# Substitutions in a minibinder against GlcG

The target is the bacterial Glc operon protein GlcG.

Target sequence: MDYTRTVHDLTLIAAQTLIDYGLQLATERNVKISIAIADRAGALLAFLRMDDAPMVTIDVAIGKAHSAALLNAPSKQFEDFINTGITSMVTTPNILPLQGGVPVIHKDHVVGAVGISGASGYVDNEIATILADYVK

Starting minibinder, 71 residues: MSEELEELIEEMFELFDDEEARDILQFLGRMVEDLFKELAEISSEEEAEKLRKVYESDMIQILRFLIRRKQ

This is the structural model for those sequences.
Amino acid sequence: MDYTRTVHDLTLIAAQTLIDYGLQLATERNVKISIAIADRAGALLAFLRMDDAPMVTIDVAIGKAHSAALLNAPSKQFEDFINTGITSMVTTPNILPLQGGVPVIHKDHVVGAVGISGASGYVDNEIATILADYVK
Amino acid sequence: MSEELEELIEEMFELFDDEEARDILQFLGRMVEDLFKELAEISSEEEAEKLRKVYESDMIQILRFLIRRKQ
Repeated sequence: MDYTRTVHDLTLIAAQTLIDYGLQLATERNVKISIAIADRAGALLAFLRMDDAPMVTIDVAIGKAHSAALLNAPSKQFEDFINTGITSMVTTPNILPLQGGVPVIHKDHVVGAVGISGASGYVDNEIATILADYVK
Repeated sequence: MSEELEELIEEMFELFDDEEARDILQFLGRMVEDLFKELAEISSEEEAEKLRKVYESDMIQILRFLIRRKQ
């Protein structure tokens, strides 16, 4: 029995790559967003706020990335649970169950997460999903 | 608008300065605009009510999150 194991986290280089691509995707869609990249622990690794993205998108994007990393699932999945009456999951502090947070999976392991805020919930989630899939 | 959402908005005005509160209200207002756009494409009243509940729940969760972080 091993008392330890190796885990993998996103590198800063990968996080910056995702930030750059997210800015391109937002520009193509004519939306103003904040982009947060979290590591495996849900801690912020990289962040970008576009000019004219509302200030509130800062905390919301970070919260979405944090939630996705910690729960190993898209934050939309929690939004769906709450809206279907499974409310016990919303009592967890610092969890933000909204579309736009997606874990980054590499070789079947969560290595980080993406959080997007500033567009519609659908567009936030689309961008987050594209970014999360980009580095798998 | 539910009583919980109204209470959270009142609490927001107590905790955040005018600029912050306006920014948050503008963000929530865009969510309402998105809701109306989606409702325009739905013919089922059952699905429309479900969607309204989803958006209301989302706004509540955003406000709870922001208020908790402010404190």

The target site combines two hydrophobic patches, around P54, M55 and V56 and around L96, P97 and L98, with polar residues such as D59, E79 and N83. All structures here are computed, so every effect on binding is a prediction rather than a measurement. Each trial modifies the best design so far, called the parent.

## Trial 1: E20F/D23E

Q: What does E20F/D23E do in binder helix 2?

A: The variant is predicted to bind worse and is dropped. F20 packs against target M55 and V56, whereas E20 only grazes M55. E23 retains D23's hydrogen bonds to the backbone of both residues. These contacts do not explain the decline.

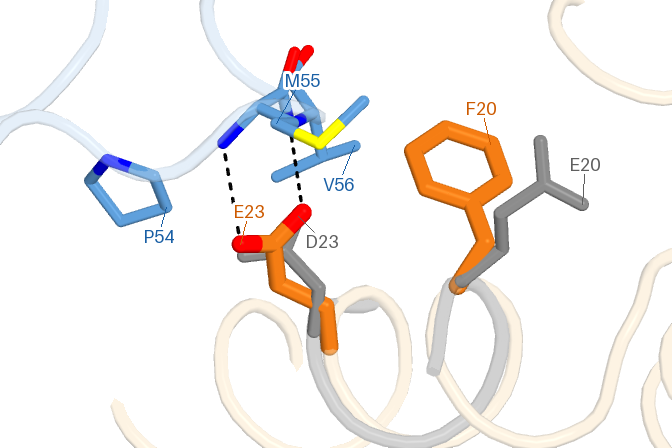
E20F/D23E beside target P54, M55 and V56, with old side chains gray, new ones orange and target residues blue. These views use one predicted model apiece and draw its polar contacts as dashes; the description keeps to bonds found in a majority of the models.

## Trial 2: R68S/R69K

Q: How does R68S/R69K fare in helix 3?

A: The modelled interface improves, making this the parent. S68 loses a glancing contact with target P93, and K69 rests against target D59 without arginine's salt bridge. Neither change offers an obvious reason for the gain.

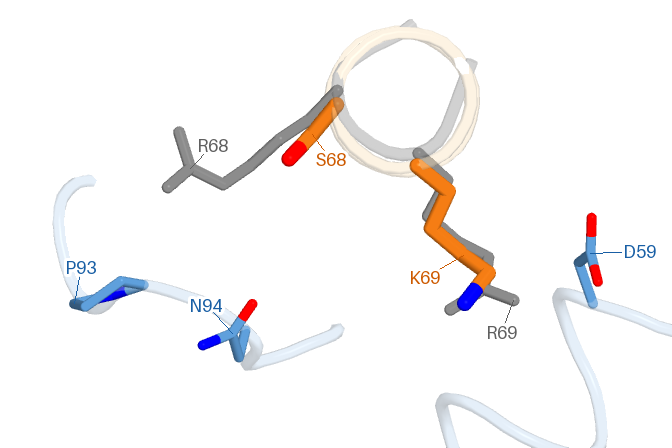
R68S/R69K with target D59, P93 and N94.

## Trial 3: I62V

Q: What follows from I62V in helix 3?

A: The calculation disfavors it, so I62 stays. Both side chains touch target L98, but binder I24 loses its packing against target V56. The smaller valine may fill the interface less well.

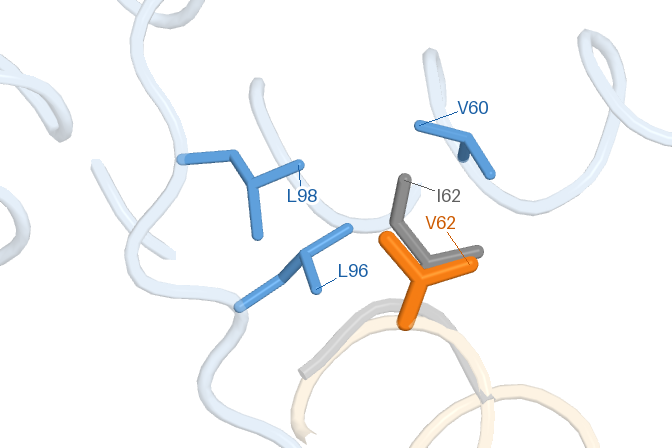
I62V with target V60, L96 and L98.

## Trial 4: S57N/D58N

Q: S57N/D58N puts two amides in helix 3. What results?

A: This design is predicted to bind better and becomes the parent. N57 hydrogen-bonds to target N83, which the parent's S57 only brushes. N58 keeps the contact with target L98 and hydrogen-bonds to target E79 and N83. Removing D58's negative charge from beside E79 plausibly helps, although neither substitution is tested alone.

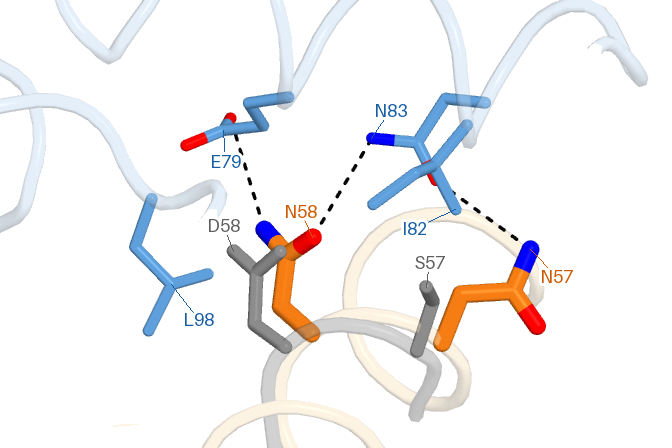
S57N/D58N with target E79, I82, N83 and L98.

## Trial 5: F65I

Q: How does F65I in helix 3 compare with the parent?

A: It is a far poorer predicted binder and is discarded. F65 lies against target D59, G63 and L96, while the variant cannot be placed reliably. Glycine lacks a side chain, so G63 may leave room that a ring fills better than isoleucine.

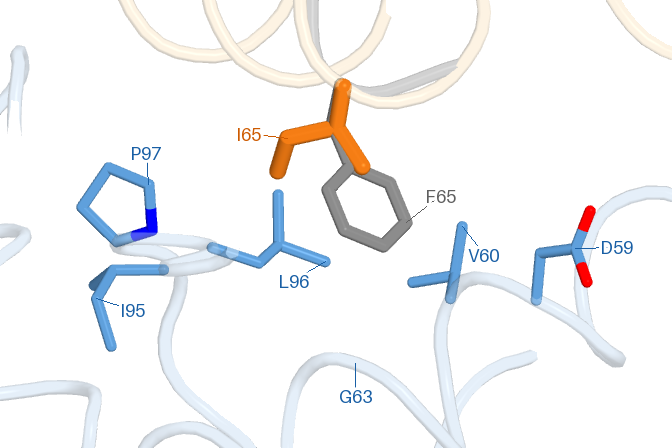
F65I overlaid on the parent's pose, with target D59, V60, G63 and L96.

## Trial 6: F27E/Q61W

Q: What happens with F27E/Q61W, spanning helices 2 and 3?

A: The modelled interface deteriorates sharply, and the parent stands. E27 keeps F27's contact with target V56 but loses T57. W61 adds target I82 to glutamine's contacts with V90 and P97. A carboxylate against a nonpolar surface is a likely cost, though tryptophan's bulk may contribute.

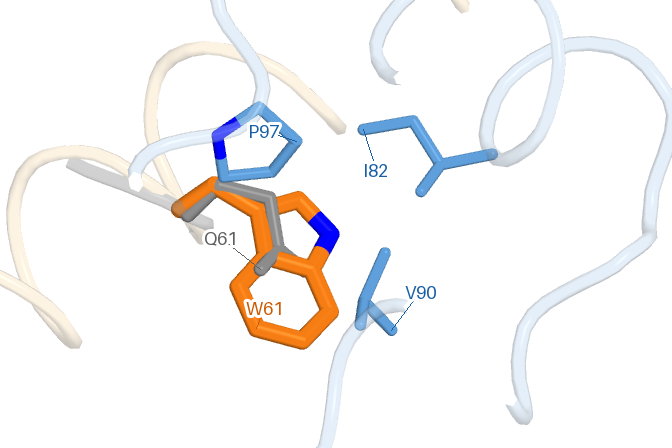
Q61W with target I82, V90 and P97.

## Trial 7: L66W/K69H

Q: What is the effect of L66W/K69H, late in helix 3?

A: The pair is expected to reduce affinity greatly and is rejected. In the parent, L66 meets target V56 and K69 skims target D59. The variant has no dependable placement, so crowding by tryptophan is only a possibility.

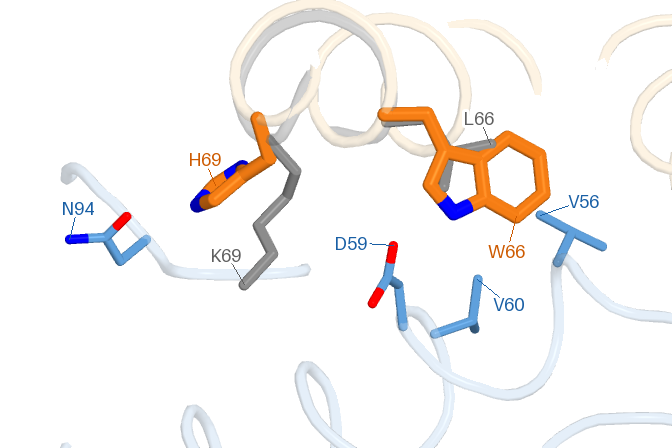
L66W/K69H overlaid on the parent's pose, with target V56, D59, V60 and N94.

## Trial 8: D23Q/N58D

Q: D23Q/N58D removes a charge from helix 2 and returns one to helix 3. How does it fare?

A: It is strongly disfavored by the calculation and is not kept. With the pose uncertain, the cause must be inferred. Glutamine may disturb D23's hydrogen bonds to the target backbone at M55 and V56, and D58 may renew repulsion with target E79.

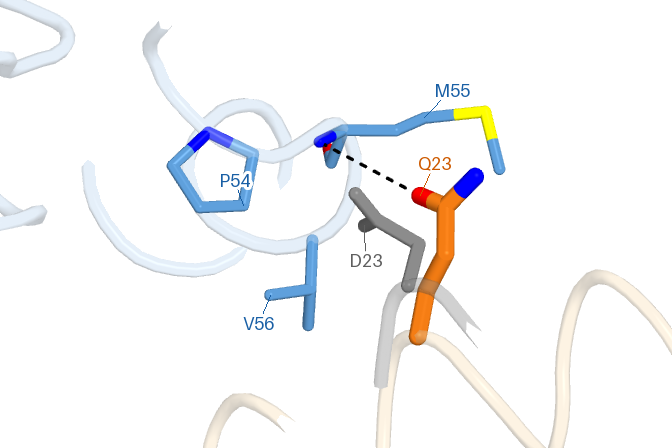
D23Q with target P54, M55 and V56.

## Trial 9: S68R

Q: What does restoring arginine to helix 3 through S68R do?

A: It is expected to enhance affinity and is carried forward. Neither residue touches the target consistently, so contacts give no explanation. The result hints that R69K supplies the gain in trial 2, though the parent has since changed.

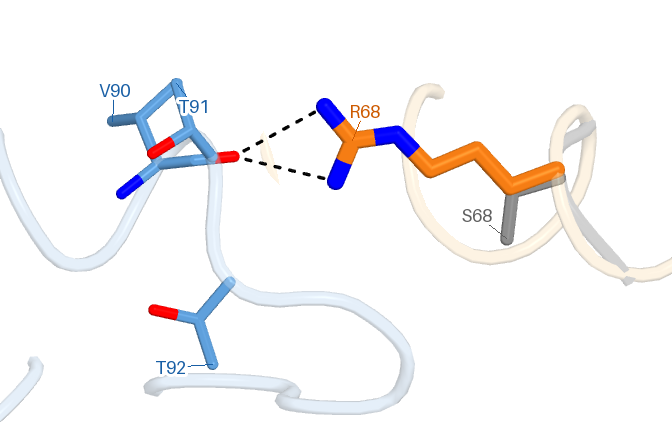
S68R with target V90, T91 and T92.

## Trial 10: L39A/S43G

Q: What comes of L39A/S43G, in helix 2 and the following loop?

A: Predicted binding is about the same, and the parent remains. Both positions lack stable target contacts before and after, consistent with little effect.

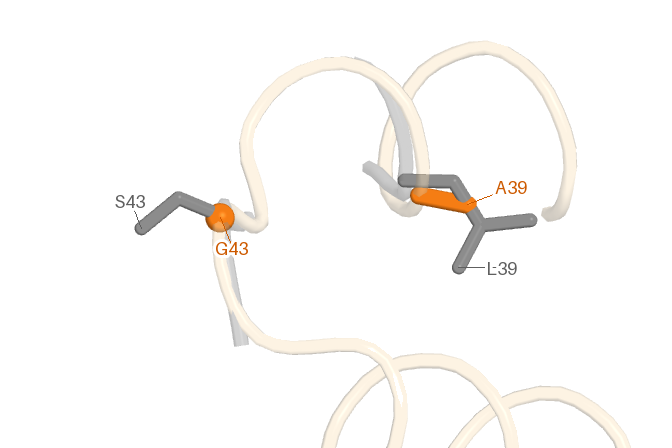
L39A/S43G, with no target residue near enough to draw.

## Trial 11: R30M/I62L

Q: How does R30M/I62L, in helices 2 and 3, affect the design?

A: It yields a better predicted binder, the new parent. M30, like R30, only grazes target P54 and G118. L62 keeps the contact with target L98, and binder Q61 gains one with target I82. Leucine's shape may fit better, but the two contributions cannot be separated.

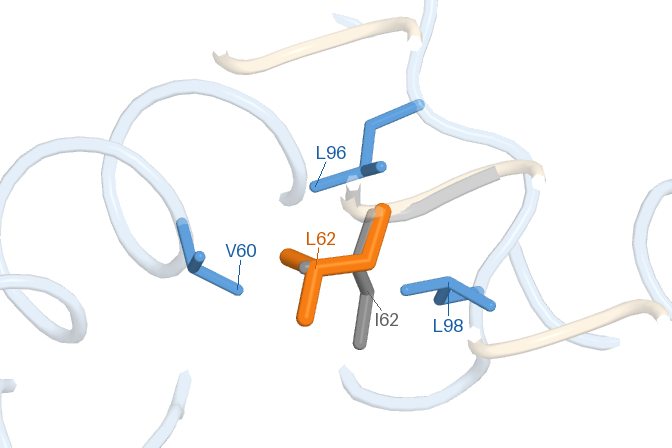
I62L with target V60, L96 and L98.

## Trial 12: Q61L

Q: What does Q61L do in helix 3?

A: The calculation shows no clear preference, so Q61 stays. Leucine adds target L98 to the contacts with I82 and P97, and binder N58 regains a hydrogen bond to target E79. Extra contacts evidently need not improve the prediction.

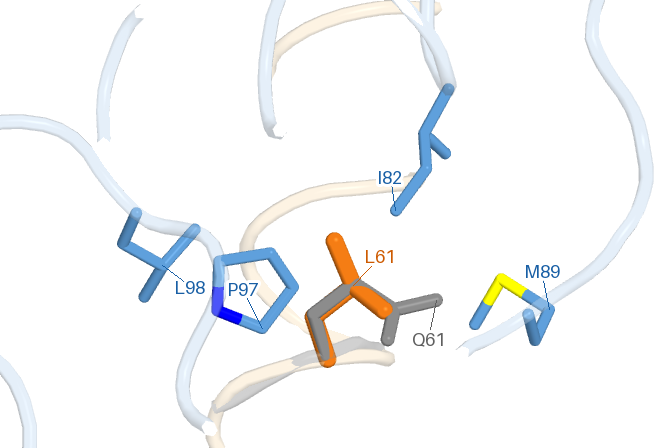
Q61L with target I82, M89, P97 and L98.

## Trial 13: F65I

Q: How does F65I behave in the present parent?

A: The variant is predicted to bind far worse, and F65 is retained. Isoleucine keeps target N94 but loses D59, G63 and L96. The binder shifts and, despite new contacts elsewhere, loses D23's hydrogen bond to target V56, F27's contact with target T57 and Q61's with target I82. The ring therefore appears to anchor the whole pose.

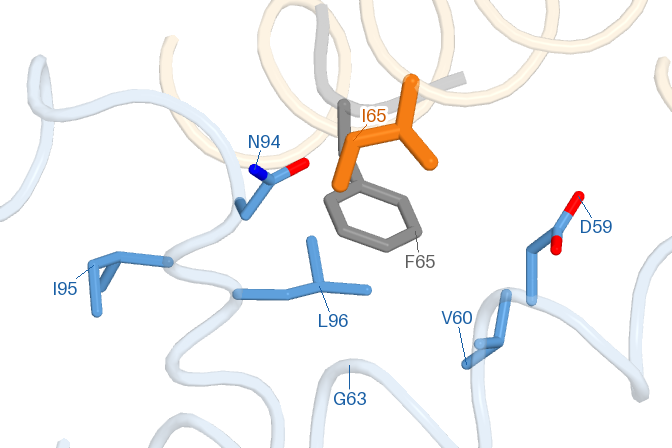
F65I with target D59, G63, N94 and L96.

## Trial 14: I24M

Q: What follows from I24M in helix 2?

A: The modelled interface holds about level, and the parent is kept. Flexible methionine packs against target V56, as branched isoleucine does.

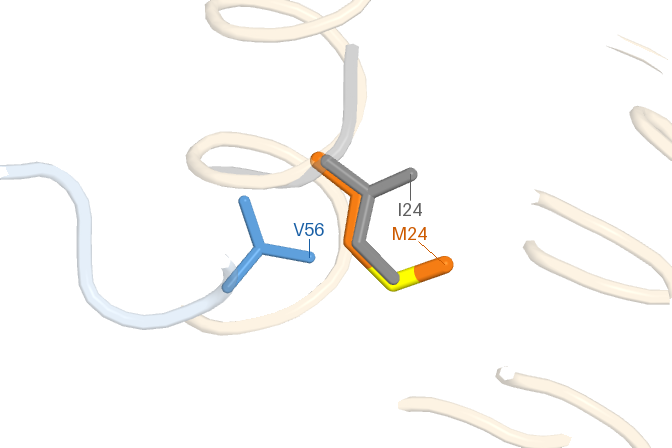
I24M with target V56.

## Trial 15: I24T

Q: What about the smaller, polar substitution I24T?

A: Expected affinity changes little, so I24 stays. Threonine only brushes target V56, suggesting that isoleucine's closer packing contributes little.

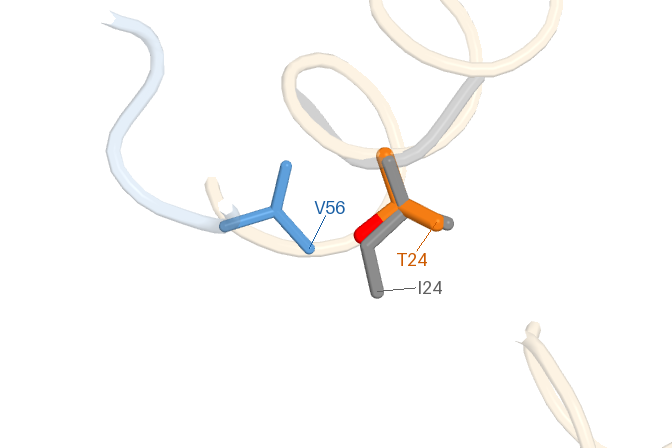
I24T with target V56.

## Trial 16: L51V/V54D

Q: How does L51V/V54D fare in helix 3?

A: It is predicted to bind about equally well and is not adopted. Binder position 51 has no lasting target contact either way. D54 touches target N83 as V54 does, perhaps because this polar spot tolerates either chemistry.

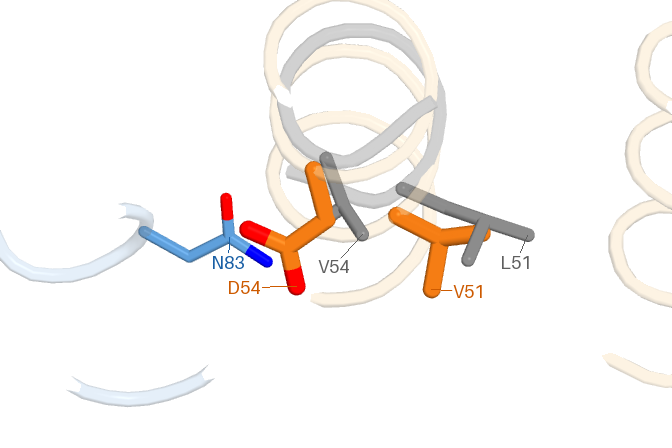
L51V/V54D with target N83.

## The resulting design

The best design comes from trial 11. It carries R30M/S57N/D58N/I62L/R69K and is predicted to bind far better than the start, with a confidently modelled interface.

Final sequence: MSEELEELIEEMFELFDDEEARDILQFLGMMVEDLFKELAEISSEEEAEKLRKVYENNMIQLLRFLIRKKQ

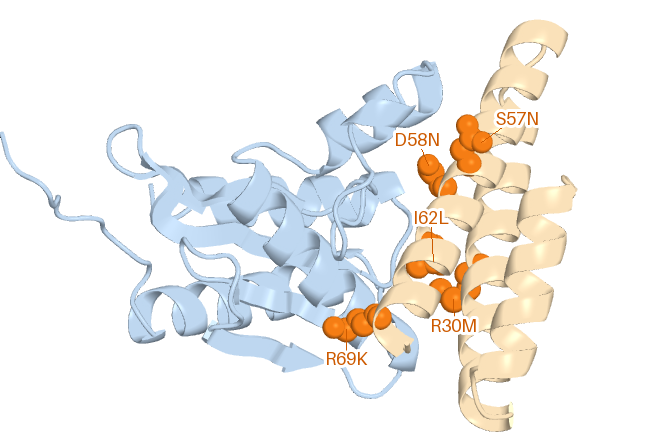
The final complex, with the target pale blue, the binder pale orange and side chains that differ from the start as orange spheres.

## What GlcG wants from a binder

The predictions most clearly favor an aromatic F65 against target D59, G63, N94 and L96. At binder position 62, they favor leucine or isoleucine over valine beside target L98.

Paired substitutions give less direct support for the binder's D23, bonding to the target backbone at M55 and V56, and for hydrophobic F27 and L66 against target V56. They also favor neutral amides at binder positions 57 and 58, near target N83 and E79, and K69 beside target D59. Binder R68 is favored over serine without a clear contact, while positions 24, 39, 43, 51 and 54 tolerate the substitutions tried, and 61 accepts leucine.

The predictions argue above all against replacing F65 with isoleucine. More tentatively, they disfavor acidic side chains at binder positions 27 and 58, longer ones at 23 and tryptophan at 66.